# Mutating a minibinder against NrdR

The target is the transcriptional repressor NrdR from Anaeromyxobacter sp.

Target sequence: MRCPYCGHLEDRVVDSRETQDGQATRRRRACLSCERRFTTYERIEDVLPQVVKKDGRREAFDRAKIVEGVATACQKRPVSTEQVEALVSAVERQVQELGEREIRTTVIGEAVMQRLRTLDEVAYVRFASVYRAFRDVGEFMTELAGLARKDGEER

Starting binder sequence, 66 residues: GRLEILRRDREEMKRLLEEGQFKKALEKHFEAKRKFGDDDDDEEINDLFDEMEAEFLDQIIAKLRQ

Computed backbone of the complex, before any changes:
Amino acid sequence: MRCPYCGHLEDRVVDSRETQDGQATRRRRACLSCERRFTTYERIEDVLPQVVKKDGRREAFDRAKIVEGVATACQKRPVSTEQVEALVSAVERQVQELGEREIRTTVIGEAVMQRLRTLDEVAYVRFASVYRAFRDVGEFMTELAGLARKDGEER
Amino acid sequence: GRLEILRRDREEMKRLLEEGQFKKALEKHFEAKRKFGDDDDDEEINDLFDEMEAEFLDQIIAKLRQ
């Protein structure tokens, strides 16, 4: 840890204790160069990133909105509530593992679509049509043709 | 009524798929979606449309793979 007094990068921990709430470890450190002591706090980084919308606005990550969107796409399909929850939990873990403070909304949409494609192809198309805002028959047909390909064959 | 129109649209989309007219079937689907797909006032129409859409998309994907 960089010493706040002399800038040296090496230190030793002389004491460690949990904070009263158990949310962090308080460490007392001694600089190996100047011998001055300083305190650091170590806590689990516990944040789903903020979502950057297309217009540049930032919003909190909202699991419930993602669940609702996926569930809507799965209407009348053989997909259980448990499968929907598992899919969204996997998207959350993927996003958390990126370690970013902010992500674009497209990262979430693509993560959902990747998983929906293997779960239920109709739900995938429904979700993609809303997420990508399909405007015409040609865009739909292109997406459907992409799903129909198995071995890299041409259309 | 509107239910009868929607059921007739469903049968036409099925016919177009059986004939291999995929683009026309999809165009018919879009017309039905504009007419019935976001009618918040009629749960029966919304439910029937969701069922028809799911069925149609499943069928057209299967036909395109043949």

All structures here are computed, and every statement about binding is a prediction drawn from a modeled interface, not a measurement.

## The charged contacts of helix 3

The first mutant carries Arg65→Phe. Near the end of the binder's helix 3, Arg65 forms a salt bridge with target Glu121, hydrogen-bonds to the backbone of target Leu147 and rests against target Ala148. Predicted binding deteriorates sharply, and the mutant cannot be placed reliably on the target. A phenyl ring offers neither a charge nor a hydrogen-bond donor, which probably explains the loss. The starting design remains the parent sequence, on which the next mutant is built.

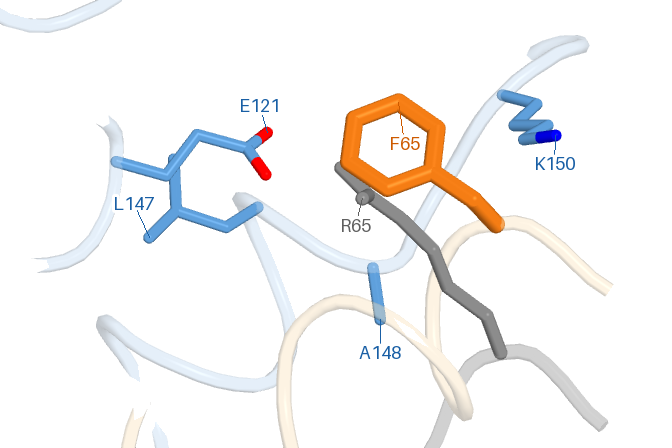
Arg65→Phe overlaid on the parent pose, with the old side chain in gray, the new one in orange and target Glu121, Leu147, Ala148 and Lys150 in blue. Throughout, dashed lines are the polar contacts of just the one model drawn; the text counts only contacts that most of the models share.

Ala54→Asp alters a helix 3 residue that only grazes target Gln75, Lys76, Arg77, Val122 and Arg126. This variant's predicted grip is looser than before, and its position on the target is uncertain. An acid might seem well suited to so many basic neighbors, but the site may be too enclosed for a carboxylate, which is costly to strip of water. The mutation is dropped.

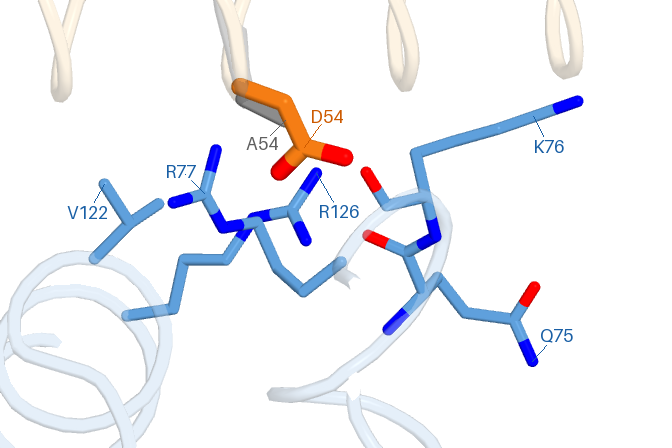
Ala54→Asp overlaid on the parent pose, among target Gln75, Lys76, Arg77, Val122 and Arg126.

Asp47→Glu adds a methylene group to the binder acid that pairs with target Lys76. With glutamate in place, the target is predicted to be engaged less well than by the parent sequence. The salt bridge survives, so the contacts do not explain the decline, although a more flexible side chain may cost more to immobilize. Asp47 stays.

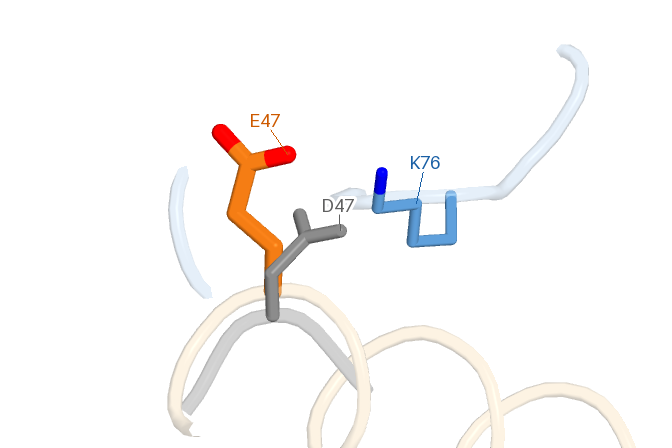
Asp47→Glu beside target Lys76.

Glu53→Tyr replaces another helix 3 acid, a salt-bridge partner of target Arg126. The mutant is predicted to underperform the parent sequence by a wide margin, and no dependable binding arrangement emerges. The lost charge, the bulk of the ring or both could be responsible. Glu53 is retained.

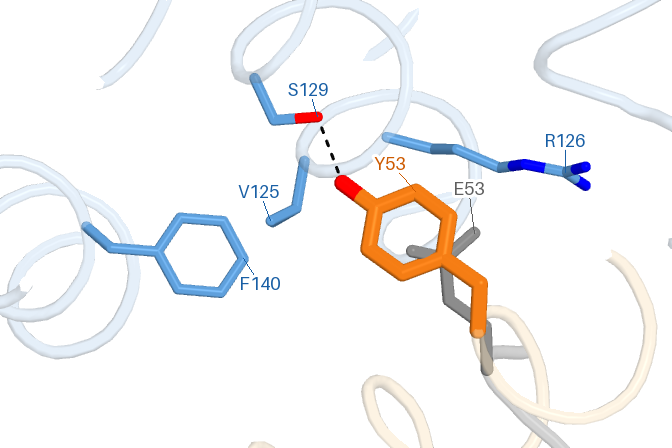
Glu53→Tyr with target Val125, Arg126, Ser129 and Phe140.

Ala54→Ser adds a hydroxyl to the small binder side chain that lies loosely between the target's Gln75–Arg77 loop and its Val122 and Arg126. Swapping in serine is expected to make a much stronger binder. Ser54 hydrogen-bonds to target Arg77 and to the backbone of target Lys76, while binder Asp50 gains a contact with target Gln75. Serine seems to fit where aspartate does not because it supplies a compact, uncharged group that can both donate and accept hydrogen bonds. This mutant becomes the parent sequence.

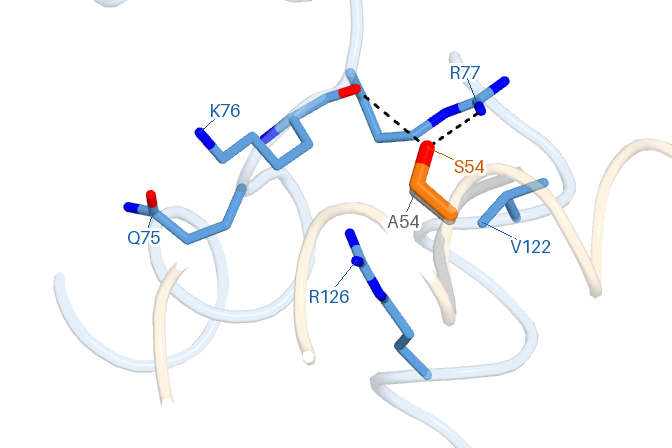
Ala54→Ser among target Gln75, Lys76, Arg77, Val122 and Arg126.

## The hydrophobic center and its flanks

The next mutant combines Leu57→Asp and Ile61→Met, one turn apart on helix 3. Binder Leu57 lies against target Val122 and Val125, and binder Ile61 against target Glu121, Leu144 and Leu147. Modeled binding deteriorates severely, leaving no trustworthy structure of the complex. Pressing a charge against valines is generally unfavorable, but the effect of the aspartate cannot be separated from that of the methionine. Neither is kept.

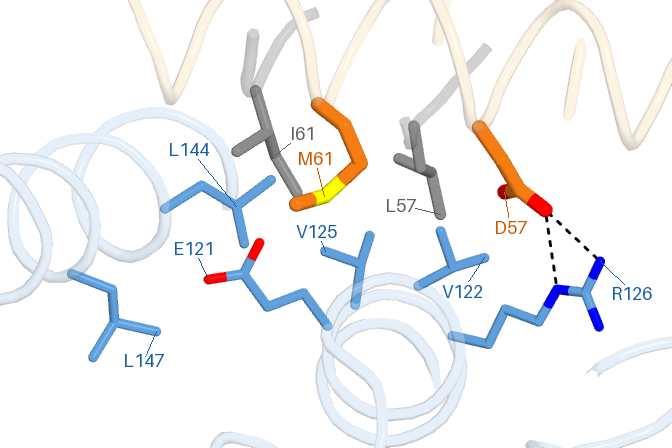
Leu57→Asp and Ile61→Met with target Glu121, Val122, Val125, Arg126, Leu144 and Leu147.

Ile61→Phe changes only the binder residue that meets target Glu121, Leu144 and Leu147. The computed grip is far looser than before, and the mutant finds no well-defined seat. Phenylalanine is still hydrophobic, so shape is the likelier problem: a broad, rigid ring may not fit the space that a branched aliphatic chain fills. The parent sequence stands.

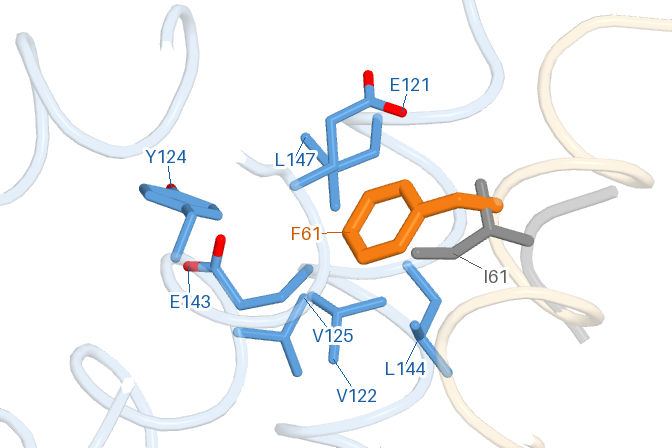
Ile61→Phe overlaid on the parent pose, near target Glu121, Val122, Val125, Leu144 and Leu147.

Glu53→Ser puts a short, neutral side chain in place of the binder glutamate that pairs with target Arg126. With serine here, the target is predicted to be engaged far worse than by the parent sequence, and the placement is unreliable. This suggests that the salt bridge matters, at least in the present sequence background. The mutation is set aside.

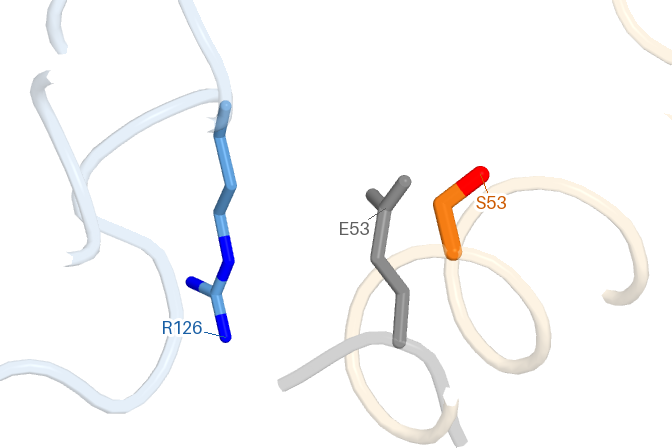
Glu53→Ser beside target Arg126.

Phe30→Tyr and Asp58→Leu are made together. On the binder's helix 2, Phe30 touches target Arg135, Asp136 and Phe140. On helix 3, Asp58 forms a salt bridge with target Arg77 and touches target Val122. The double mutant falls far short of the parent sequence in predicted binding and has no convincing docked structure. Leucine cannot pair with the arginine, and the tyrosine hydroxyl may lack room or a partner, so either could contribute. Both are discarded.

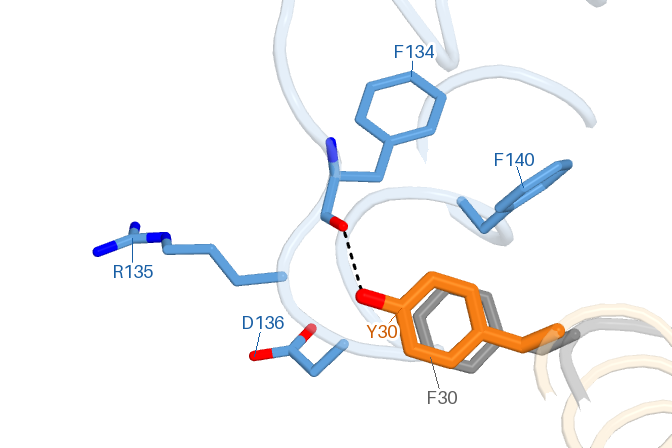
Phe30→Tyr with target Phe134, Arg135, Asp136 and Phe140.

Leu57→Thr shortens the binder side chain that covers target Val122 and Val125. Swapping in threonine is predicted to leave a much weaker binder, with no clear orientation on the target. Threonine is smaller and more polar than leucine, and it favors helices less. Like the mutant containing Asp57, this one is consistent with a need for a substantial nonpolar side chain here. Leu57 stays.

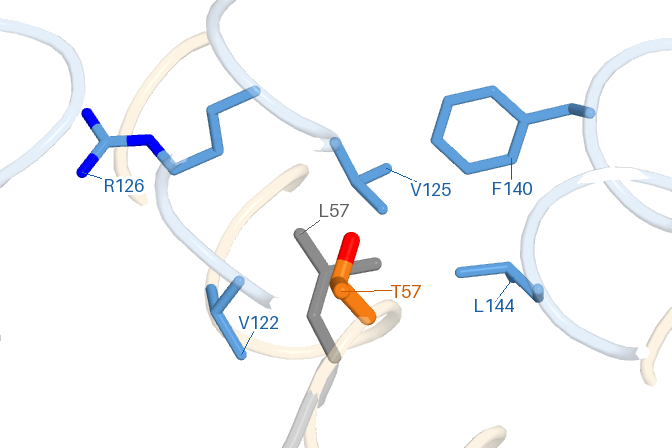
Leu57→Thr with target Val122, Val125, Arg126, Phe140 and Leu144.

Ile61→Ala trims to a methyl group the binder's contact with target Glu121, Leu144 and Leu147. Predicted binding deteriorates greatly, and the modeled complex is too uncertain to interpret. Alanine probably leaves a gap where phenylalanine crowds the site. Taken together, the two suggest that size and shape matter as well as hydrophobicity, and Ile61 is retained.

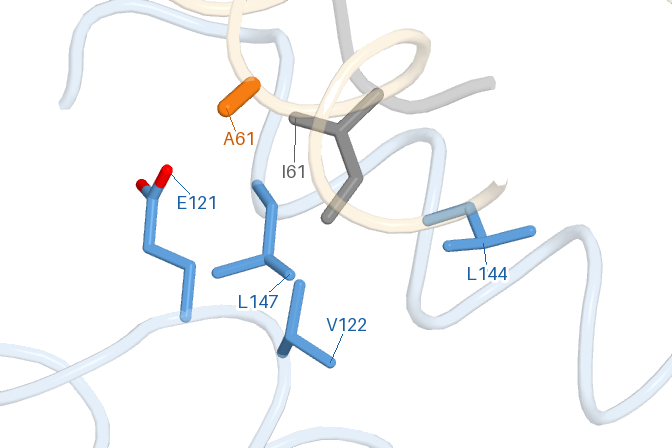
Ile61→Ala overlaid on the parent pose, near target Glu121, Val122, Leu144 and Leu147.

Asp47→Leu and Glu53→Arg change the binder acids that pair with target Lys76 and Arg126, respectively. This variant's expected grip is much looser than before, and no reliable arrangement is found. Neither new residue can form the original salt bridge, and Arg53 would bring a positive charge toward a basic surface. Their separate shares of the loss are unknown, and neither is carried forward.

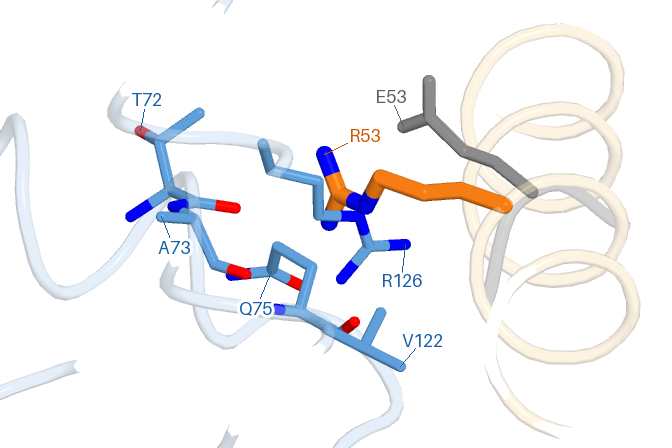
Glu53→Arg overlaid on the parent pose, near target Thr72, Ala73, Gln75, Val122 and Arg126.

## Helix 2 and the far end of helix 3

Glu27→Arg reverses the charge of a binder residue on helix 2 that leans against target Val137. With arginine in place, the target is predicted to be engaged better than by the parent sequence. Arg27 touches the same valine and forms no new salt bridge, so the contacts do not account for the gain. A longer-range attraction to acids such as target Asp136 is one possibility. Arg27 joins Ser54 in the parent sequence.

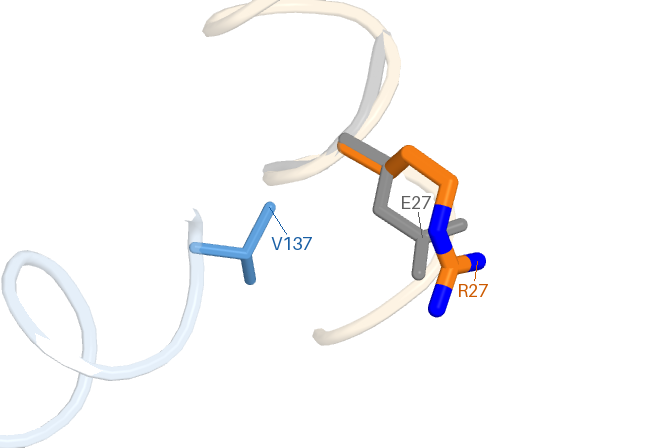
Glu27→Arg beside target Val137.

Ile60→Phe enlarges a helix 3 residue of the binder that contacts target Leu144. The mutant is computed to underperform the parent sequence heavily, and its placement is in doubt. As at position 61, an aromatic ring may be too bulky for the close fit around this leucine. Ile60 stays.

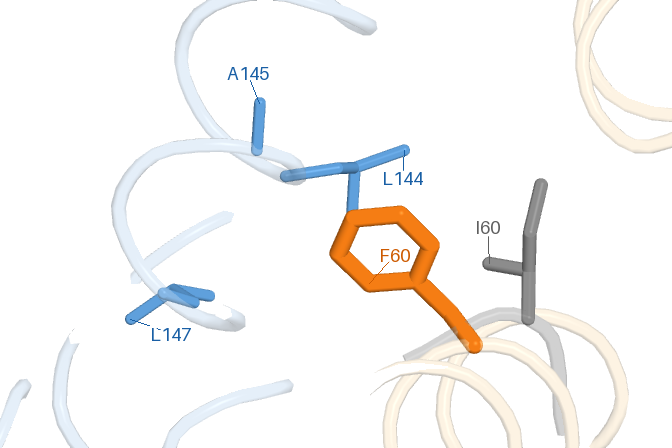
Ile60→Phe overlaid on the parent pose, near target Leu144, Ala145 and Leu147.

Phe30→Met and Asp58→Glu come as a pair. Binder Phe30 lies against target Arg135, Asp136 and Phe140, while binder Asp58 pairs with target Arg77 and touches target Val122. Swapping in both is predicted to give a stronger binder. Met30 keeps the contacts with Arg135 and Phe140 and trades Asp136 for Val137, and Glu58 preserves the salt bridge but leaves Val122. Elsewhere, binder Lys23 reaches target Val137 and binder Leu57 reaches target Phe140, while binder Ile61 parts from target Glu121.

Unlike the tyrosine and leucine pair, these mutations keep position 30 nonpolar and position 58 acidic, and their flexibility may let the helices settle more comfortably. Neither can be credited alone. Both enter the parent sequence.

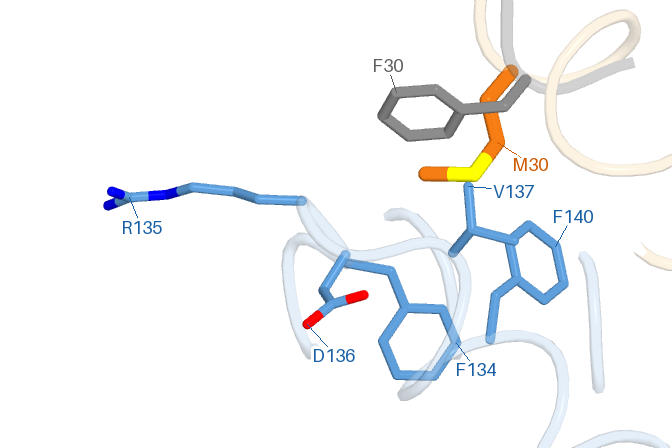
Phe30→Met with target Phe134, Arg135, Asp136, Val137 and Phe140.

## Polar side chains along helix 3

Ser54→Ala is combined with Arg65→Met. Binder Ser54 hydrogen-bonds to target Arg77 and the Lys76 backbone, and binder Arg65 ties together target Glu121, the Leu147 backbone and Ala148. Predicted binding deteriorates steeply. Ala54 merely brushes its neighbors, and Met65 touches target Ala148 and Asp151 without replacing the arginine's polar bonds. Binder Ile61 shifts from target Leu144 toward Glu121 and Val122, binder Met30 loses target Arg135, and binder Phe22 meets target Met141. The single mutants at positions 54 and 65 suggest that both changes could be costly, though this pair cannot apportion the loss. The parent sequence is unchanged.

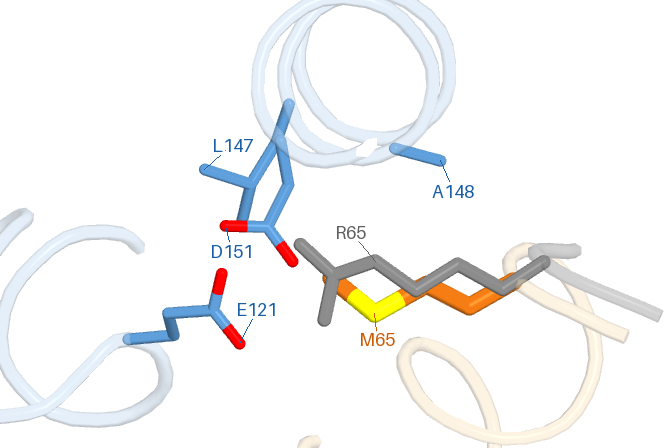
Arg65→Met with target Glu121, Leu147, Ala148 and Asp151.

Glu53→Ser is now made in the parent sequence containing Arg27, Met30 and Glu58, where binder Glu53 both lies against target Arg126 and forms a salt bridge with it. The predicted grip is about as tight as before. Ser53 hydrogen-bonds to Arg126, and binder Asp50 exchanges its salt bridge with that arginine for a backbone hydrogen bond. Binder Phe22 and Lys23 meet target Met141, while Lys23 leaves target Val137 and binder Leu57 leaves target Val125.

The same mutation carried a large predicted penalty earlier. The intervening changes may have made the interface less dependent on Glu53, a reminder that a mutation's effect depends on its background. With no clear gain, the parent sequence keeps its glutamate.

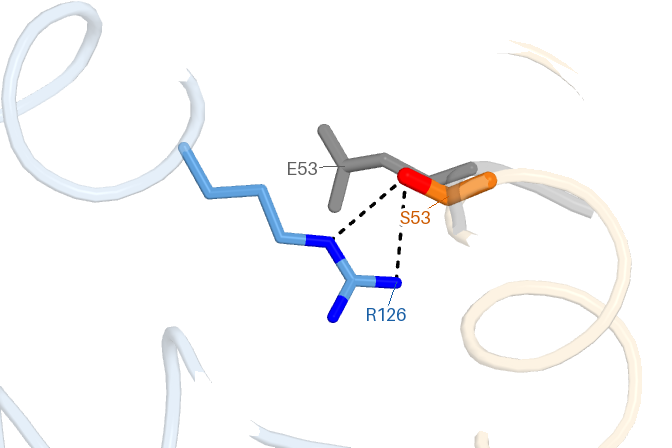
Glu53→Ser beside target Arg126.

## What the NrdR surface favors

The best design carries Glu27→Arg, Phe30→Met, Ala54→Ser and Asp58→Glu. It is predicted to bind far better than the starting design, and its interface is modeled with confidence.

Final binder sequence: GRLEILRRDREEMKRLLEEGQFKKALRKHMEAKRKFGDDDDDEEINDLFDEMESEFLEQIIAKLRQ

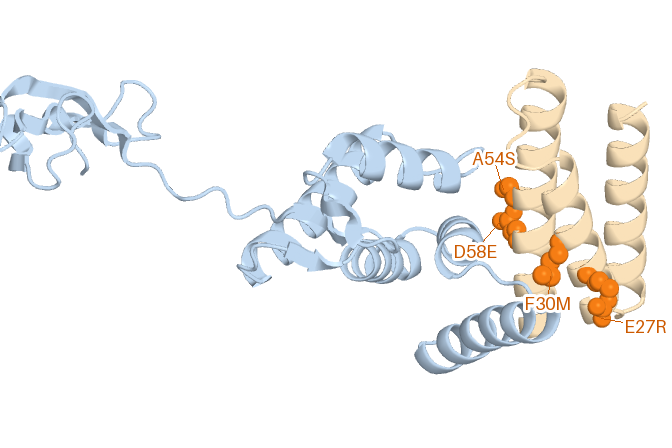
The final complex, with the target in pale blue, the binder in pale orange and the side chains that differ from the start as orange spheres.

The predictions favor a closely fitted aliphatic center. Binder Leu57 covers target Val122, Val125 and Phe140, while binder Ile60, Ile61 and Leu64 gather around target Leu144. Aromatic rings at 60 or 61, a small residue at 61 and polar residues at 57 are best avoided. On helix 2, binder Leu26, never mutated, and Met30 extend the nonpolar contact over target Val137 and Phe140. Arginine is preferred to glutamate at 27, and the support for Met30 comes only in combination with Glu58.

Around this center, the predictions favor polar groups matched to their partners. The basic side of the target is met by binder acids: Asp47, in preference to glutamate, for Lys76, Glu58 for Arg77, and Asp50 and Glu53 for Arg126. Position 53 tolerates serine only in the later background, and mutants with tyrosine or arginine there fare poorly. Position 54 calls for a small, neutral hydrogen-bonding side chain, with serine favored over both alanine and aspartate. At the far end, the models favor keeping binder Arg65 for target Glu121 and the Leu147 backbone, and avoiding a hydrophobic residue in its place.